# A nanobody against an Endozoicomonas PepSY domain-containing protein

Target sequence (possibly one domain of the protein): MMESKTFFFLVAMFMAFCTSSFAKPPVPVAKPLSHIIKMLEGQGYRPIVDVSMNDGLWVVEAYKGSEKRALKVNPDSGEVVSDRPDD

Starting nanobody: DVQLVESGGGLVQPGGSLRLSCAASGDIFSILLMGWYRQAPGKQRELVATIYSDGDTYYADSVKGRFTISRDNAKNTVYLQMNSLRPEDTAVYYCNALLQRGRGYTEKYWGQGTLVTVSS

The site spans a target helix (L33, I37, K38, E41), a loop (R46, P47, I48) and strand residues (D50, V51, W58), with loop residues A30 and D76 at one side. Numbering runs sequentially along each chain, without an antibody scheme.

All structures and outcomes here are computed, and none has been measured at the bench. Each trial mutates the binder and is compared with the working design, the best so far.

## CDR2 and CDR3 across the site

Trial 1. What happens in CDR3 with G to R at position 104 and T to Y at position 106?

Prediction: The pair is expected to reduce affinity. Binder G104 only grazes target M53 and W58, while binder T106 packs against target V51 and W58 and hydrogen-bonds to the V51 backbone. The variant has no reliable pose, perhaps because a bulky ring cannot replace threonine's short-range bond.

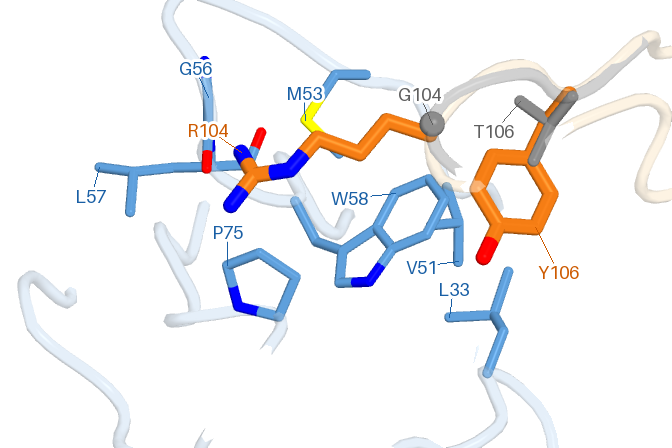
G104R and T106Y laid onto the earlier pose near target V51, M53 and W58, with old side chains gray, new ones orange and target residues blue. Only one of the repeated predictions is pictured each time, with dashes for its possible hydrogen bonds; the text follows the consensus of the predictions, so the two can differ.

Trial 2. What about Y to F at position 58 with L to A at position 98?

Prediction: Affinity is expected to fall. Binder Y58 rests on target R46 and P47, and binder L98 on target D50 and V51. Removing a hydroxyl from one and most of the side chain from the other leaves no dependable pose. Lost packing at 98 is a plausible cause.

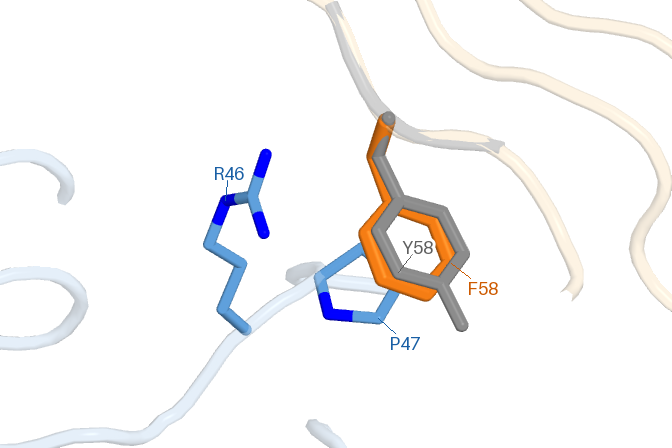
Y58F laid onto the earlier pose beside target R46 and P47.

Trial 3. How does CDR2 respond to Y to T at position 52 and D to G at position 56?

Prediction: Affinity should stay about level, so the working design stands. Binder Y52 packs on target I37, E41 and I48, hydrogen-bonding to E41 and the I48 backbone; threonine only brushes I37 and E41. Glycine, which skims target R46, gives up a salt bridge to target K38 but also removes a negative charge near E41. That relief may offset the losses.

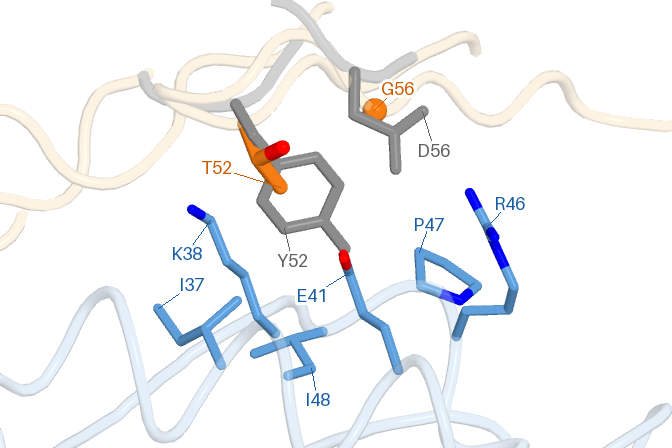
Y52T and D56G near target I37, K38, E41 and R46.

Trial 4. What follows from D to S at position 56 and R to G at position 103?

Prediction: These mutations are expected to reduce affinity. Binder D56 pairs with target K38, and binder R103 pairs with target D76 while packing on A30. Neither replacement can form a salt bridge, and no pose is trustworthy. Since 56 tolerated glycine in trial 3, suspicion falls more on 103.

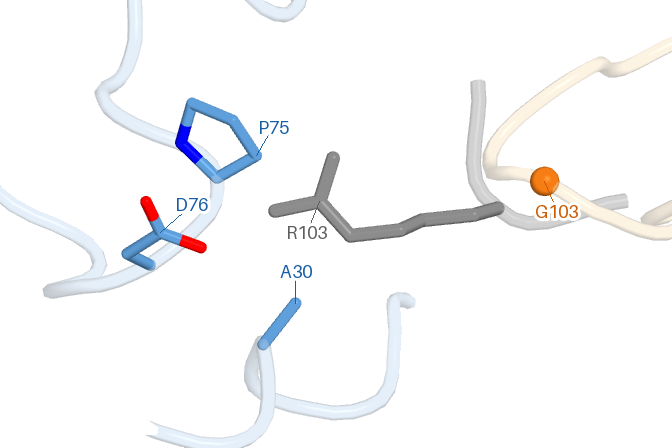
R103G laid onto the earlier pose near target A30, P75 and D76.

## The target's hydrophobic patch and strand

Trial 5. How do L to F at position 33, in CDR1, and Y to W at position 58 fare?

Prediction: Together they are expected to enhance affinity, and the variant becomes the working design. Binder L33 reached only target I48, whereas phenylalanine also covers I37 and V49. Binder W58 keeps tyrosine's partners, target R46 and P47, with a broader ring. Both may bury more surface, though their contributions cannot be separated.

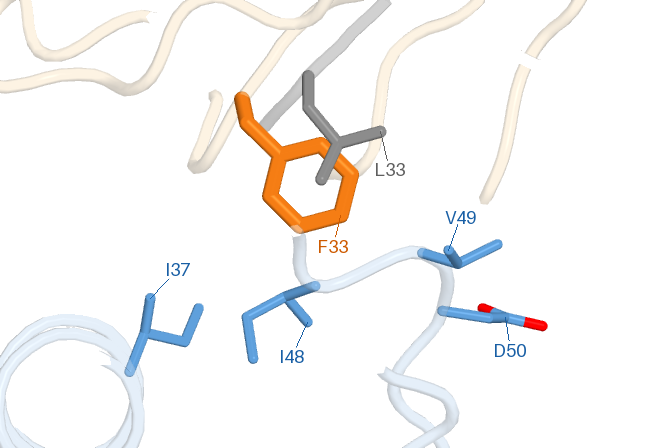
L33F beside target I37, I48 and V49.

Trial 6. What comes of F to I at position 33, D to N at position 56 and L to K at position 98?

Prediction: A large drop in affinity is expected. The mutations remove the ring on target I37, I48 and V49, neutralize an aspartate now paired with target R46, and put charge where leucine met target V51. With no reliable pose, any of them could be responsible.

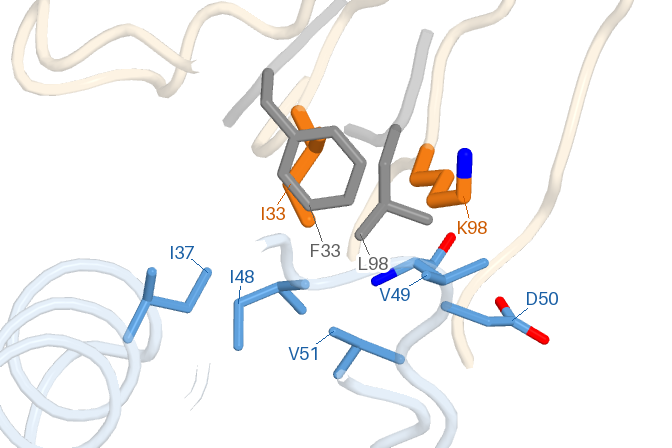
F33I and L98K near target I37, I48, V49 and V51.

Trial 7. What do Q to L at position 100 and R to W at position 101 do in CDR3?

Prediction: They are expected to lower affinity. Binder residue 100 packs on target L33 before and after, and residue 101 finds no lasting partner in either form. The contacts leave this result unexplained.

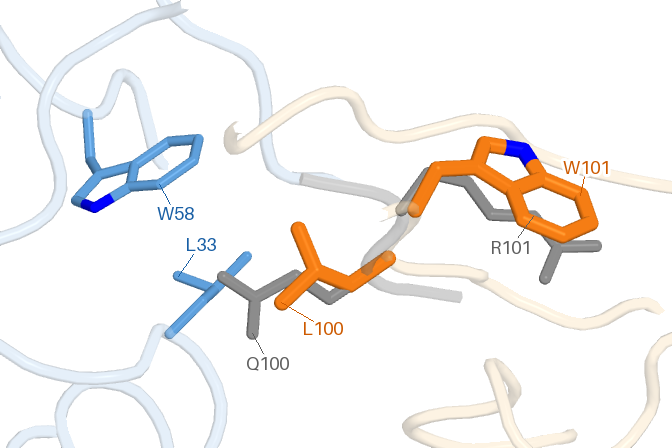
Q100L and R101W near target L33 and W58, with the old binder laid onto the new pose.

Trial 8. And L to R at position 98 with G to L at position 102?

Prediction: Affinity is expected to fall sharply. Binder L98 sits on target V51, and binder G102 grazes target V29. The variant lacks a credible pose. Although acidic target D50 is nearby, arginine may suit the nonpolar V51 poorly; replacing glycine could also strain the loop.

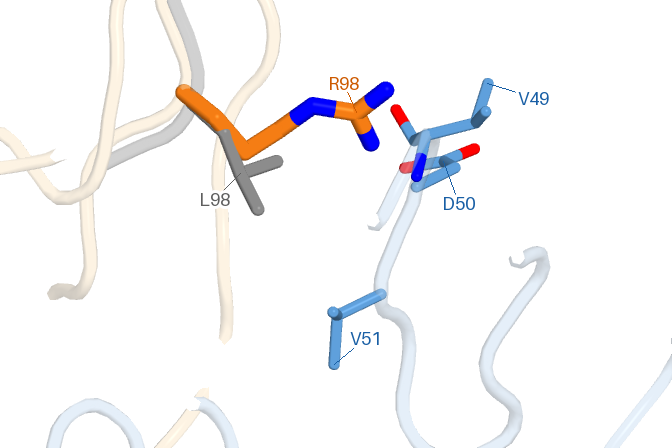
L98R laid onto the earlier pose near target V49, D50 and V51.

## The target's helix and adjoining loop

Trial 9. What is the effect of Y to F at position 52 and T to I at position 57?

Prediction: This pair is expected to reduce affinity. Binder F52 still packs on target I37 but loses its contact with E41 and its hydrogen bond to the I48 backbone. Binder I57 retains the backbone bond to target R46. The missing tyrosine hydroxyl may be the cost, although trial 3 shows that it can be spared in another combination.

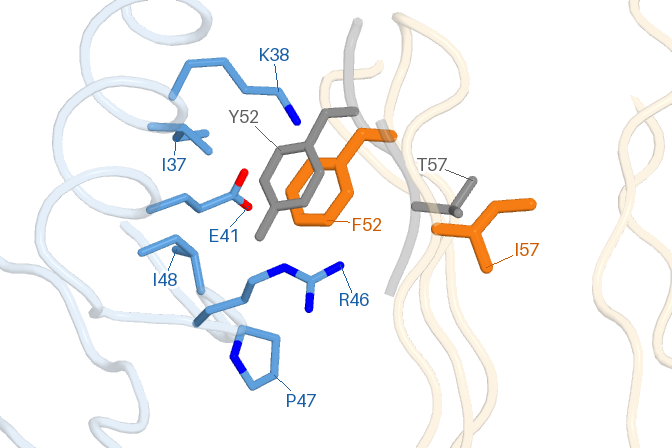
Y52F and T57I near target I37, E41, R46 and I48.

Trial 10. What about Y to K at position 52, L to R at position 98 and T to A at position 106?

Prediction: Much weaker affinity is expected. Binder Y52's ring on the target helix disappears, as do binder L98's packing on target V51 and the T106 hydroxyl beside that residue's backbone. Lysine could in principle pair with target E41, but no dependable pose emerges to support this.

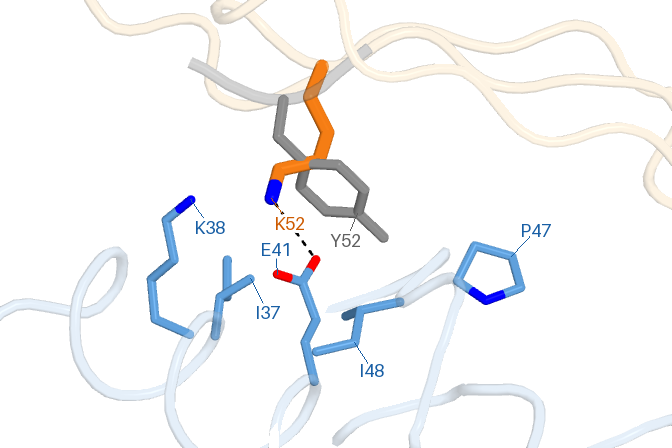
Y52K near target I37, K38, E41 and I48.

Trial 11. How do W to I at position 58 and G to V at position 104 compare?

Prediction: They are expected to reduce affinity greatly. Binder V104 gains packing on target M53, but binder I58 keeps only target R46, losing P47. Binder D56 and T57 also lose their bonds to R46, and binder F33 leaves target V49. A ring at 58 may help seat its neighbours.

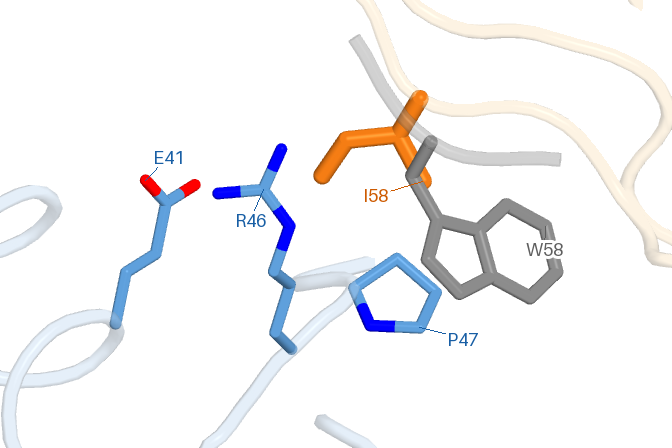
W58I near target E41, R46 and P47.

Trial 12. What happens with F to A at position 33 and Y to F at position 52?

Prediction: Expected affinity declines. Binder A33 makes no steady contact, and the pose shifts. Binder F52 moves from the helix to target R46 and P47, while binder D54 trades target K38 for R46. The original ring and hydroxyl may together hold the binder against the helix.

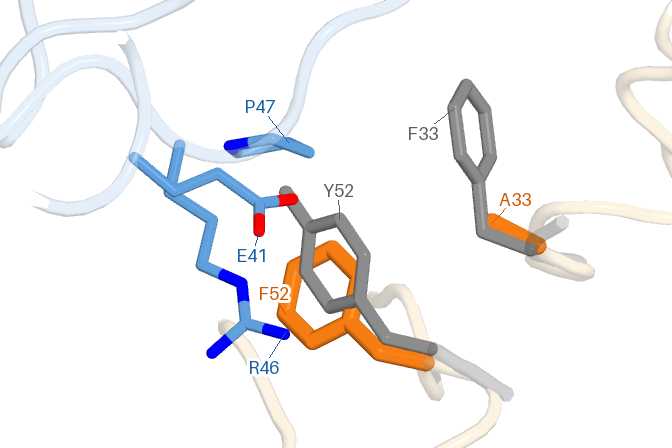
F33A and Y52F near target E41, R46 and P47, with the old binder laid onto the new pose.

## The CDR3 tip and surrounding loops

Trial 13. What do R to L at position 103 and G to Y at position 104 bring?

Prediction: They are expected to enhance affinity greatly, giving a new working design. Binder R103 by now only skims target V29, whereas leucine packs on A30. Binder G104 grazed target M53 and W58; tyrosine packs on A30, M53 and P75 and hydrogen-bonds to D76. A ring with a polar tip seems suited to this nonpolar surface with an acidic edge, though neither mutation is tested alone.

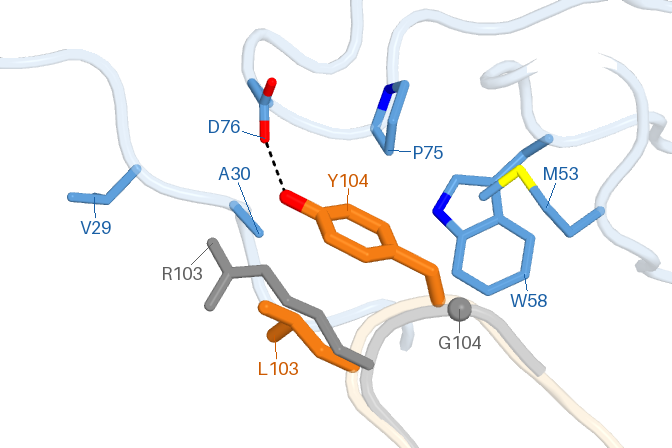
R103L and G104Y near target A30, M53, P75 and D76.

Trial 14. What results from Y to F at position 52 with K to Y at position 108?

Prediction: A steep loss of affinity is expected. The mutations remove binder Y52's hydroxyl, which bonds to target E41 and I48, and binder K108's charge, which pairs with target D50. No reliable pose remains, perhaps because polar anchors weaken on both sides at once.

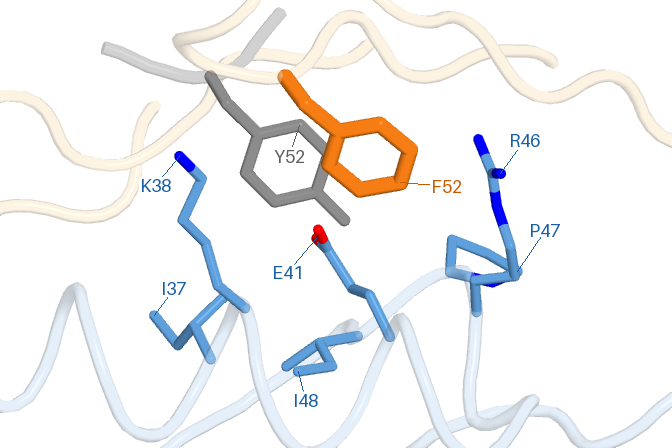
Y52F near target I37, E41 and I48.

Trial 15. What about S to G at position 53 and L to I at position 99?

Prediction: Little change in affinity is expected, and the working design stays. Neither position steadily contacts the target, before or after. Binder Y104's bond to target D76 and binder K108's salt bridge to target D50 disappear, suggesting that neither is essential.

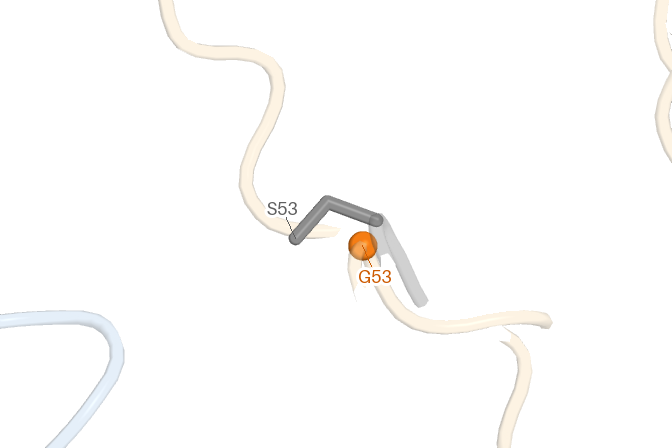
S53G, with no target residue close enough to draw.

Trial 16. How do F to A at position 33, Y to F at position 52 and W to Y at position 58 fare?

Prediction: The combination is expected to reduce affinity severely. It removes the ring on target I37, I48 and V49, drops the hydroxyl facing target E41, and shrinks the ring on target R46 and P47. No convincing pose is found. Tyrosine served at 58 initially, so the damage may be cumulative.

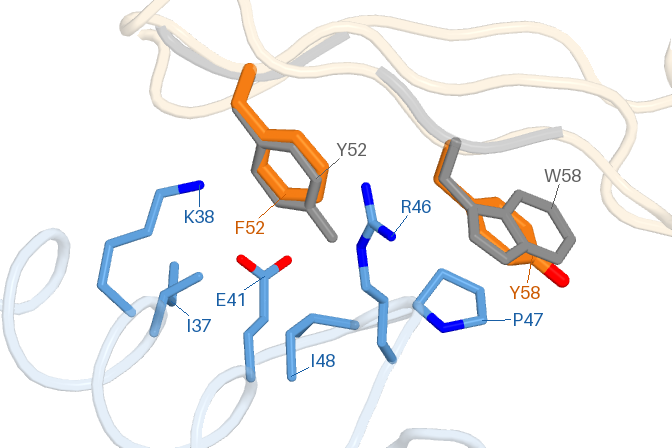
Y52F and W58Y laid onto the earlier pose near target E41, R46, P47 and I48.

Trial 17. What follows from F to S at position 29, S to G at position 30 and E to Q at position 107?

Prediction: These are expected to enhance affinity, and they enter the working design. None of these CDR1 and CDR3 positions has a steady target contact before or after, so the contacts offer no explanation. Loop shape or overall charge might contribute.

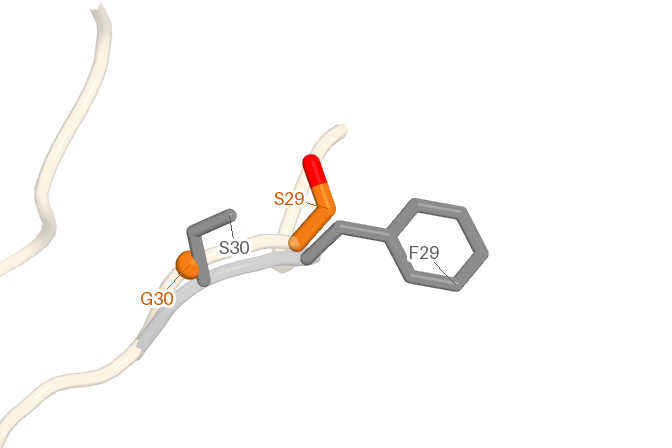
F29S and S30G, with no target residue close enough to draw.

## What the target wants

The best design combines the mutations of trials 5, 13 and 17. Its modelled interface is confident, and its predicted affinity is far above that of the start.

Final sequence: DVQLVESGGGLVQPGGSLRLSCAASGDISGILFMGWYRQAPGKQRELVATIYSDGDTWYADSVKGRFTISRDNAKNTVYLQMNSLRPEDTAVYYCNALLQRGLYYTQKYWGQGTLVTVSS

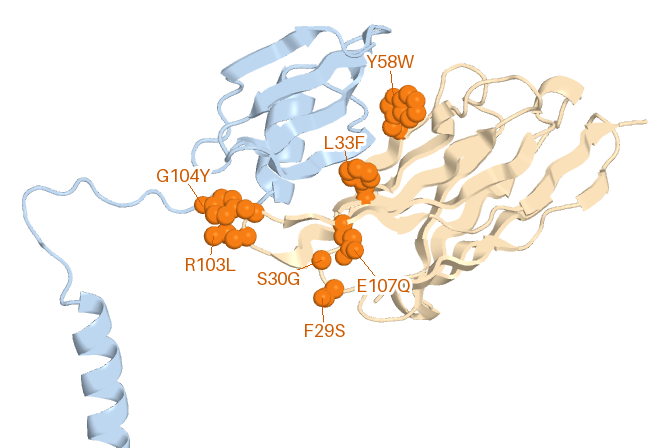
The whole final complex, with the target pale blue, the binder pale orange and side chains that differ from the start as orange spheres.

The predictions favor aromatic binder residues across the site: F33 on target I37, I48 and V49, W58 on target R46 and P47, and Y104 on target A30, M53 and P75. Nonpolar binder L103 and L98 suit target A30 and V51, respectively.

They also favor keeping the binder's polar partners: Y52 for target E41 and the I48 backbone, T106 for the target V51 backbone, and acidic D54 near target K38. Binder D56 pairs with target K38 and R46 but sits near E41, and it can be replaced together with Y52 at little predicted cost.

Because mutations come in groups, individual preferences remain inferences. The predictions argue against shrinking binder position 33, putting positive charge at 98, removing the ring at 58, or replacing tyrosine with phenylalanine at 52.